Engineer: The target is acyl-coenzyme A thioesterase 13 from Crocodylus porosus.

Target sequence: MNRIPSLQSQIRPGPWSDAHRHHTVCLDKALSSVLSIKCLSATPRKIVCEMKVEQDFITEHGTMHGGLTATLIDIVSTAALMNSEKGVLGVSVDMNITYISGAKLGEELQITAQILKQGKHMAFTSVDLTNKATKKLIAQGRHTKFMAY

Starting minibinder: SSGSSGDYDFDVELEKDKDGNIKLTLKAVSKNNPDKKYIFEIYKGKLKVTADDLLEKLKKVIEELAKKAKEPVDYILIAAIIIHGVQAMAALN

Modelled complex:
């Protein structure tokens, strides 16, 4: 076990995480972190959200945990598909994420999801995670979902 | 589970068949016009954890986000968050 701030794992224990403490604590933090997310705009093919980086999201390297980045990409791309004209639910088939730079404490993040293509069985989305003020690119994601019939 | 936010009341409904398949649905119904509503299927299939345990774990997220919901898109965002949480739990098996 690395020298961890055991405060991080003790602050946010979830009942469903007792069996997988070191990994499930990260999942619990990701879910509680989205409490501050809000939608800035929405069209049938594009959703823009924002979220402020809080202390609880920060790793020992001083930047936001990559798991939260993946969570934001999943949530906002899913919202984009649900807001589309078809409004369909899907399941994730592939998510490719390029982590470009770290998000730091206090940064206001903008999460922009766009539908690249929505066919009968597959939906392809892209998500950019940027610093809202500077437009600095934090991460880019591609999220492919299988559309249930 | 149920709640109230802005112009809408919302609830998460569970349906369960004999084979153990569940269907979870988020509904948001306008307080001023009961015919105006949003219905989101958030999960369908088998789930190892009970649906009651799942709803309890998501309750805080739902209640906090619902306090801020003003526009129809806000409920879409809430639904997407719930779907993410349910699918993450399903993947843990």
């Amino acid at each position: 076990m690395n020298r961890i701030p055991s405060l991080q794992s003790q602050i946010r224990p979830g009942p469903w995480s007792d069996a997988h403490r070191h990994h499930t604590v990260c999942l619990d933090k990701a879910l509680s972190s989205v409490l501050s997310i809000k939608c800035l705009s929405a069209t049938p093919r594009k959703i823009v959200c924002e979220m402020k980086v809080e202390q609880d999201f920060i790793t020992e390297h001083g930047t936001m945990h990559g798991g939260l980045t993946a969570t934001l990409i999943d949530i906002v791309s899913t919202a984009a598909l649900m807001n589309s004209e078809k409004g369909v639910l899907g399941v994730s088939v592939d998510m490719n994420i390029t982590y470009i730079s770290g998000a730091k404490l206090g940064e206001e993040l903008q999460i922009t999801a766009q539908i690249l293509k929505q066919g009968k069985h597959m939906a392809f989305t892209s998500v950019d995670l940027t610093n809202k003020a500077t437009k600095k690119l934090i991460a880019q994601g591609r999220h492919t979902k299988f559309m249930a019939y | 589970s149920s709640g109230s936010s802005g112009d809408y009341d919302f609830d998460v409904e569970l349906e369960k068949d004999k084979d153990g398949n569940i269907k979870l649905t988020l509904k948001a119904v306008s307080k001023n016009n009961p015919d105006k509503k949003y219905i989101f299927e958030i999960y369908k299939g088998k789930l190892k954890v009970t649906a009651d345990d799942l709803l309890e774990k998501l309750k805080k997220v739902i209640e906090e986000l619902a306090k801020k919901a003003k526009e129809p898109v806000d409920y879409i965002l809430i639904a997407a968050i719930i779907i993410h949480g349910v699918q993450a739990m399903a993947a843990l098996n």

All structures and binding changes here are computed predictions, not measurements.

Would the first trial, G6D, K60R and H84I, hurt the binder's predicted grip on the target?

Analyst: Yes, it is predicted to weaken binding greatly. Binder His84, on helix 2, lies against target Thr71, Asp74 and Ile75 and hydrogen-bonds to that aspartate. Isoleucine cannot make this bond, which may be why the variant has no reliable placement. Binder Gly6 and Lys60 had no steady contacts, though their effects aren't separated. The starting design stays the parent.

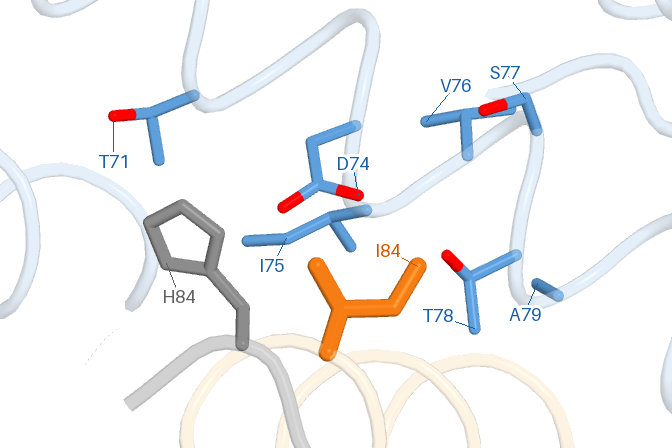
H84I overlaid on the parent's pose near target Thr71, Asp74 and Ile75, with the old side chain gray, the new one orange and target residues blue. Each close-up shows one of several predicted models, with close polar atoms joined by dashes; the text goes by what most predictions agree on, which may be fewer bonds.

Engineer: True or false: with F40Y, L77K and M89A, predicted binding falls below the parent's.

Analyst: True, it falls far below, and the pose becomes uncertain. Binder Leu77, on helix 2, rests against target Ile37, Lys38 and Cys49. Lysine would put a positive charge in a largely nonpolar patch beside another lysine, a plausible cost. Binder Phe40 touched target Met82 and may matter too, while binder Met89 had no regular partner.

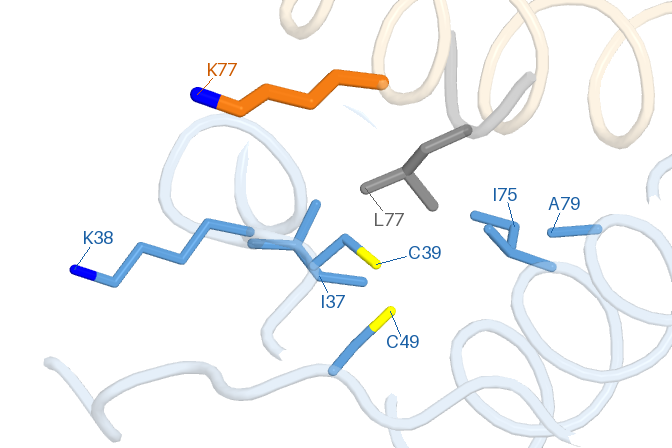
L77K overlaid on the parent's pose, near target Ile37, Lys38 and Cys49.

Engineer: Quick sanity check on F40M, D74E and A80R: gain, loss, or wash?

Analyst: A large predicted loss. Binder Ala80 sets its methyl group against target Ile75, Thr78 and Ala79, where helix meets helix. A long, charged arginine probably cannot fit, and no dependable complex emerges. The other substitutions could contribute, since binder Phe40 met target Met82 and binder Asp74 grazed target Cys39.

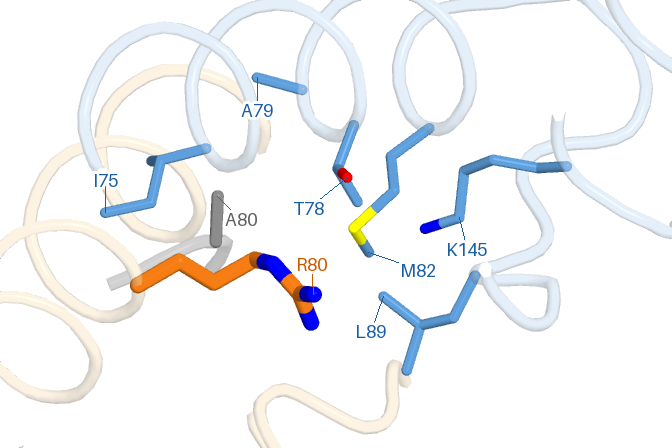
A80R with target Ile75, Thr78, Ala79 and Met82.

Engineer: If you tried E41F, I76L and L77I, what would you anticipate for binding?

Analyst: A steep predicted decline, with no trustworthy pose. Binder Ile76 sat against target Ala79, Met82 and Asn83, binder Leu77 occupied the patch around target Cys49, and binder Glu41 only brushed target Leu89. Swapping leucine and isoleucine preserves greasiness but moves the branch point, so shape may matter. The new phenylalanine on strand 3 could also be responsible.

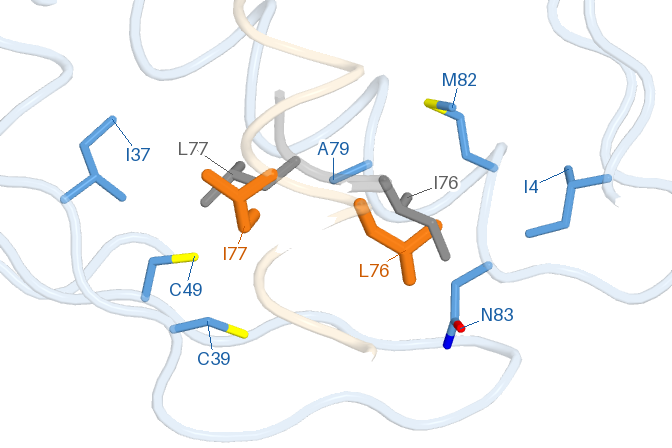
L77I and I76L with target Ile37, Cys49, Met82 and Asn83.

Engineer: Would I42V, I76T and L77D loosen the binder's hold?

Analyst: Yes, predicted binding is much weaker, and the binder can't be placed with confidence. Its Ile76 and Leu77 covered nonpolar target side chains, including Met82 and Ile37. Threonine offers less such surface, and aspartate is costly to take out of water, so both are suspects. Binder Ile42 had only a glancing contact with target Leu89.

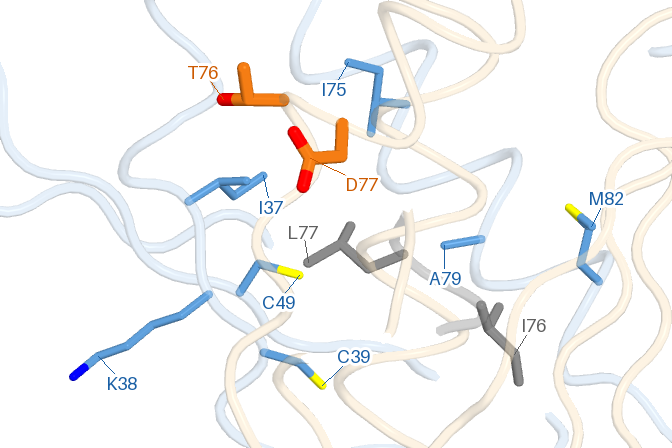
I76T and L77D overlaid on the parent's pose, near target Ile37, Cys49 and Met82.

Engineer: True or false: with I42L, I76Q and A88E, the design no longer binds as well as the parent.

Analyst: True, it is expected to bind far less well. Binder Leu77 is intact, yet the pose is unresolved. Polar glutamine may be a poor replacement for binder Ile76 against target Met82, and A88E adds a charge where alanine skimmed target Leu27. Neither effect is separable from I42L.

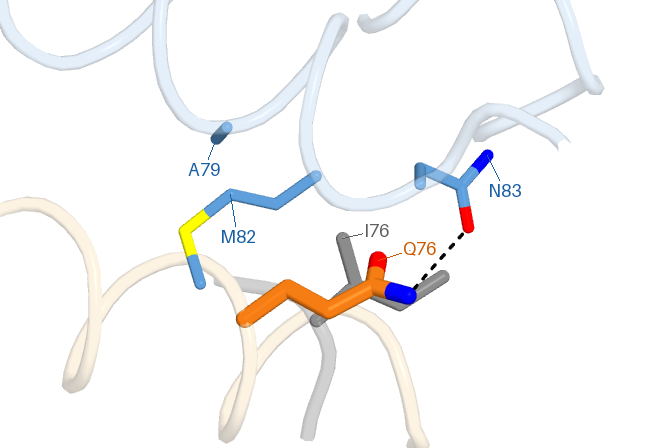
I76Q with target Ala79, Met82 and Asn83.

Engineer: E41F, I42Q and L77K: gain, loss, or wash?

Analyst: A heavy predicted loss, again without a credible pose. Binder Glu41 and Ile42 were only marginally in touch with target Leu89, so losing binder Leu77 from the patch at target Ile37 and Cys49 seems the likelier cause. Every variant replacing it has fared badly, though always with other substitutions present.

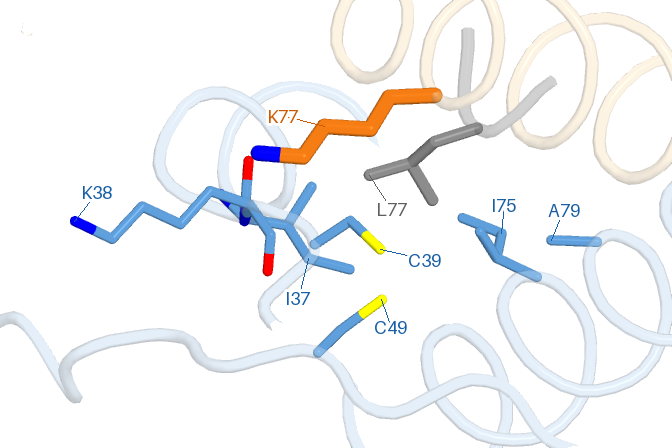
L77K laid onto the parent's pose, beside target Ile37, Cys39 and Cys49.

Engineer: What would you anticipate from K57L, H84L and A88L?

Analyst: A decline in predicted binding, though milder than the earlier ones. Binder Lys57 had no persistent contact, and binder Ala88 just reached target Leu27. The new contacts are uncertain, but leucine at binder position 84, like isoleucine, cannot hydrogen-bond to target Asp74. That suggests nonpolar bulk is no substitute for the histidine.

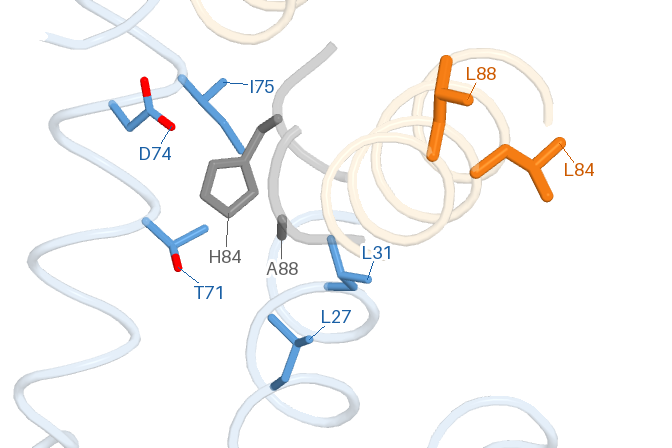
H84L and A88L overlaid on the parent's pose, near target Leu27, Thr71 and Asp74.

Engineer: Would Y8F, E71T and A88V hurt the binder's grip?

Analyst: No, they improve predicted binding greatly. Where binder Ala88 grazed target Leu27, valine sits firmly against it, a natural nonpolar pairing. Binder positions 8 and 71 have no steady contacts before or after. The binder also shifts: its Leu55 meets target Leu27, and its Lys57 lies against target Leu31 and hydrogen-bonds to target Ser32, while its Phe40 leaves target Met82. Better coverage of that target helix may explain the gain, but no substitution is isolated. All three carry forward in the new parent.

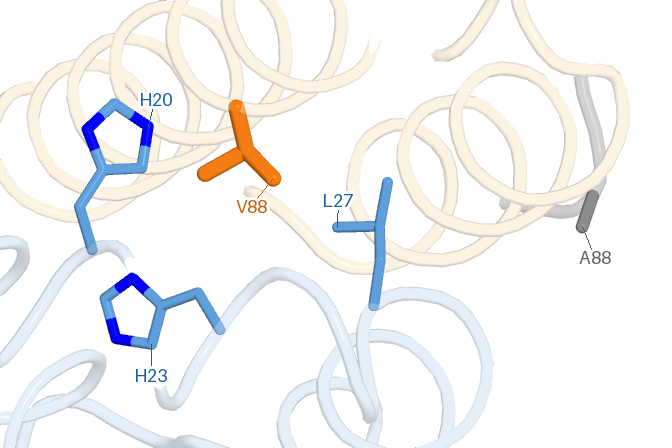
A88V near target His20, His23 and Leu27, with the old binder laid onto the new pose.

Engineer: True or false: K31S, L65V and A80Y leave binding weaker than in this parent.

Analyst: True, much weaker in the prediction, with no settled placement. Tyrosine, like arginine, is probably too large for the space binder Ala80 occupies against target Ile75 and Thr78. Shortening binder Leu65 on helix 1 could also cost its contact with target Leu35. Binder Lys31, in a loop, had no consistent partner.

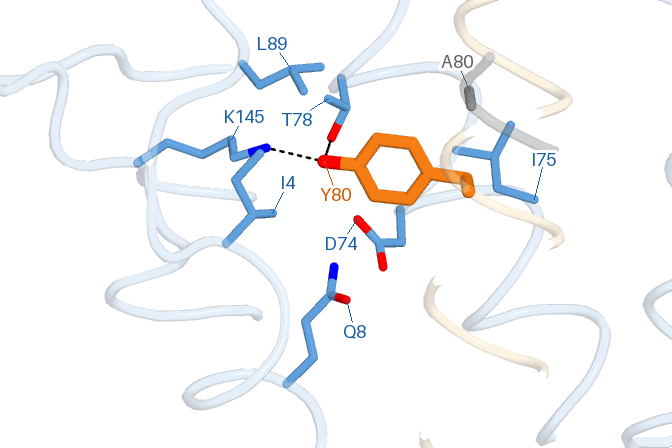
A80Y with target Asp74, Ile75, Thr78 and Leu89.

Engineer: Quick check on E64K, A79H and A91G: gain, loss, or wash?

Analyst: A large computed loss. Binder Lys64 still meets target Leu35 and binder His79 still meets target Met82, while A91G gives up a faint contact with target His20. The pose moves, separating binder Lys57 from target Ser32, binder Leu77 from target Ile37, and binder Ile83 from target Met82. The bulkier histidine may displace helix 2, and glycine may destabilize it, but the charge reversal could matter as well.

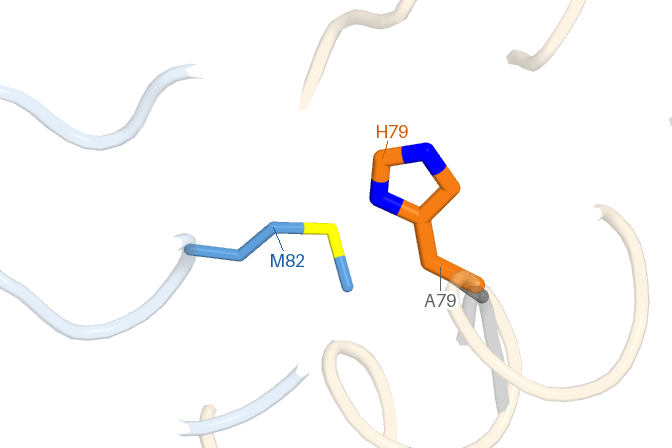
A79H beside target Met82.

Engineer: If you tried S4K, L55I and L58M, what would you expect?

Analyst: Essentially no change in predicted binding, so the parent stays. S4K drops light contacts with target Gly90 and Val91, and binder Ile55 only brushes target Leu27, which leucine covered. Binder Met58 keeps the contact with target Leu31, and a shift brings binder Glu13 against target Arg3. These differences may be minor or may cancel.

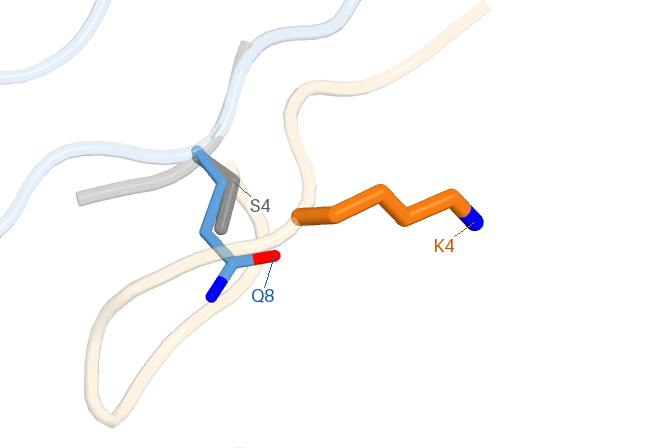
S4K near target Gln8, with the old binder laid onto the new pose.

Engineer: Would L55S, L58F and P72K weaken the binder's hold?

Analyst: No, modelled binding improves. Binder Leu58 lay against target Leu31, whereas Phe58 rests on target Leu27, which binder position 55 releases on becoming serine. In the adjusted pose, binder His84 also reaches that leucine, although binder Lys57 loses target Ser32 and binder Val61 loses target Leu35. Binder position 72 has no steady contact either way. The broad aromatic ring may cover target Leu27 better than the loop residue did, but the gain belongs to the set. This becomes the parent.

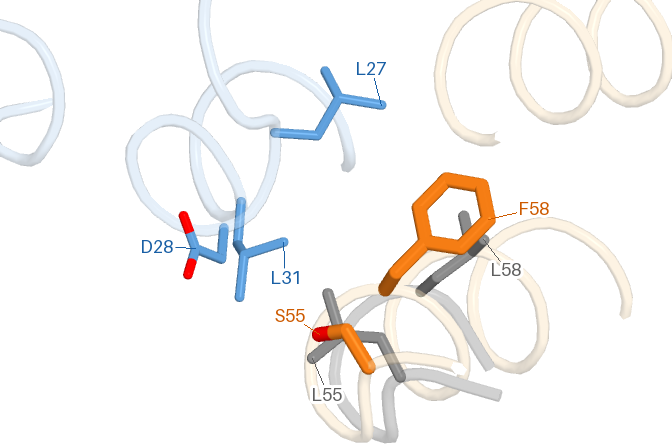
L58F and L55S with target Leu27, Asp28 and Leu31.

Engineer: True or false: with N32G, I76L and A80V, binding falls short of the parent's.

Analyst: False, it is predicted to bind about as well. Binder Leu76 retains target Met82 and Asn83, and binder Val80 retains target Ile75 and Thr78, but both lose target Ala79. Binder position 32 stays unengaged. As the pose shifts, binder Phe58 gains target Leu31, and binder Asp7 forms a salt bridge with target Arg21 but nears the like-charged target Asp18. Binder Leu77 loses target Ile37, and binder His84 its hydrogen bond to target Thr71.

Modest nonpolar changes seem tolerable here, hinting that L77I or E41F drove the earlier loss involving I76L, albeit in a different parent. These substitutions aren't kept.

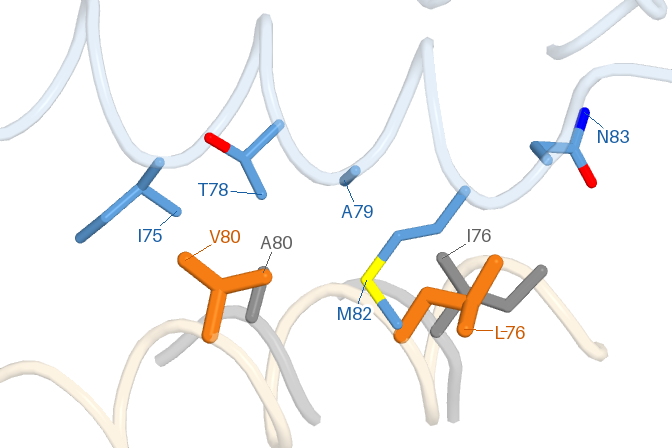
A80V and I76L with target Ile75, Thr78, Ala79, Met82 and Asn83.

Engineer: D7E, F10L and K31S: gain, loss, or wash?

Analyst: A predicted wash. Binder Leu10, on strand 1, keeps phenylalanine's contact with target Leu89, adds target Ile11 and makes a backbone hydrogen bond with target Ser9. D7E trades a faint touch on target Arg12 for contact with target Pro13, and binder Ser31 finds no partner. Binder Ala79 gains target Met82, while binder Ile83 loses target Leu89. The contacts don't explain why the additions bring no benefit, and the parent stays.

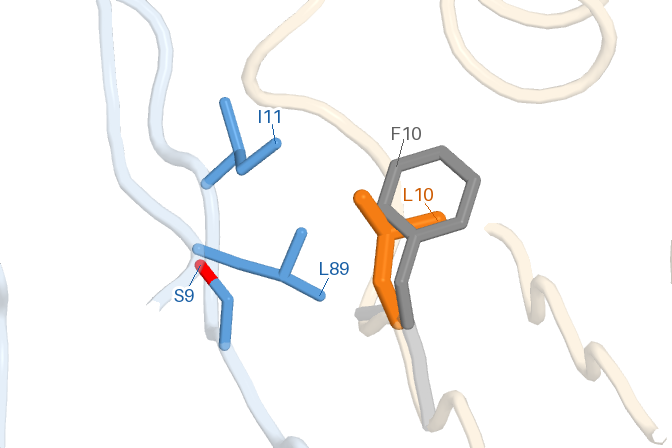
F10L with target Ser9, Ile11 and Leu89.

Engineer: Which design is best overall?

Analyst: The one carrying Y8F, E71T and A88V plus L55S, L58F and P72K. It is predicted to bind far better than the start, with a confidently modelled interface.

Final sequence: SSGSSGDFDFDVELEKDKDGNIKLTLKAVSKNNPDKKYIFEIYKGKLKVTADDLSEKFKKVIEELAKKAKTKVDYILIAAIIIHGVQVMAALN

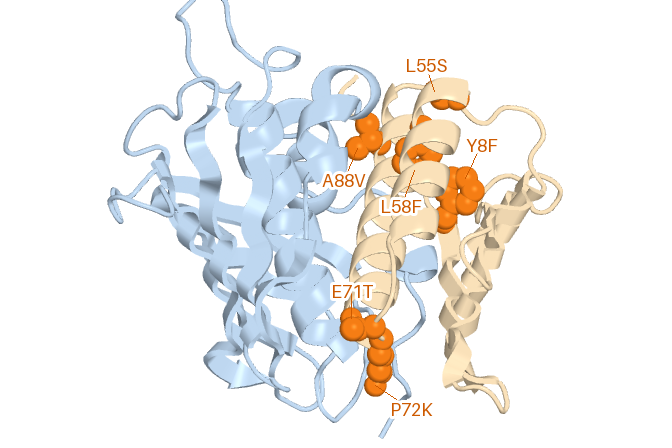
The final complex, with the target pale blue, the binder pale orange and side chains that differ from the start as orange spheres.

Engineer: What does this target want from a binder?

Analyst: The predictions favor a mostly nonpolar helix laid along the target helix spanning Thr71 to Asn83. On the binder, that means isoleucine or leucine at 76 against target Met82, leucine at 77 against target Ile37 and Cys49, a small alanine or valine at 80, and histidine at 84 to hydrogen-bond with target Asp74. Binder Val73, Ile81 and Ile83 extend this face but are untested.

They also favor covering target Leu27, Leu31 and Leu35, which binder Phe58, Val61 and Leu65 do from helix 1. Both gains involve new contacts with target Leu27, although binder Val88 is not among the final design's main contacts.

Because the substitutions come in groups, the cautions are inferences: the predictions disfavor charge at binder position 77, polar side chains at 76, large ones at 80, and aliphatic replacements for His84.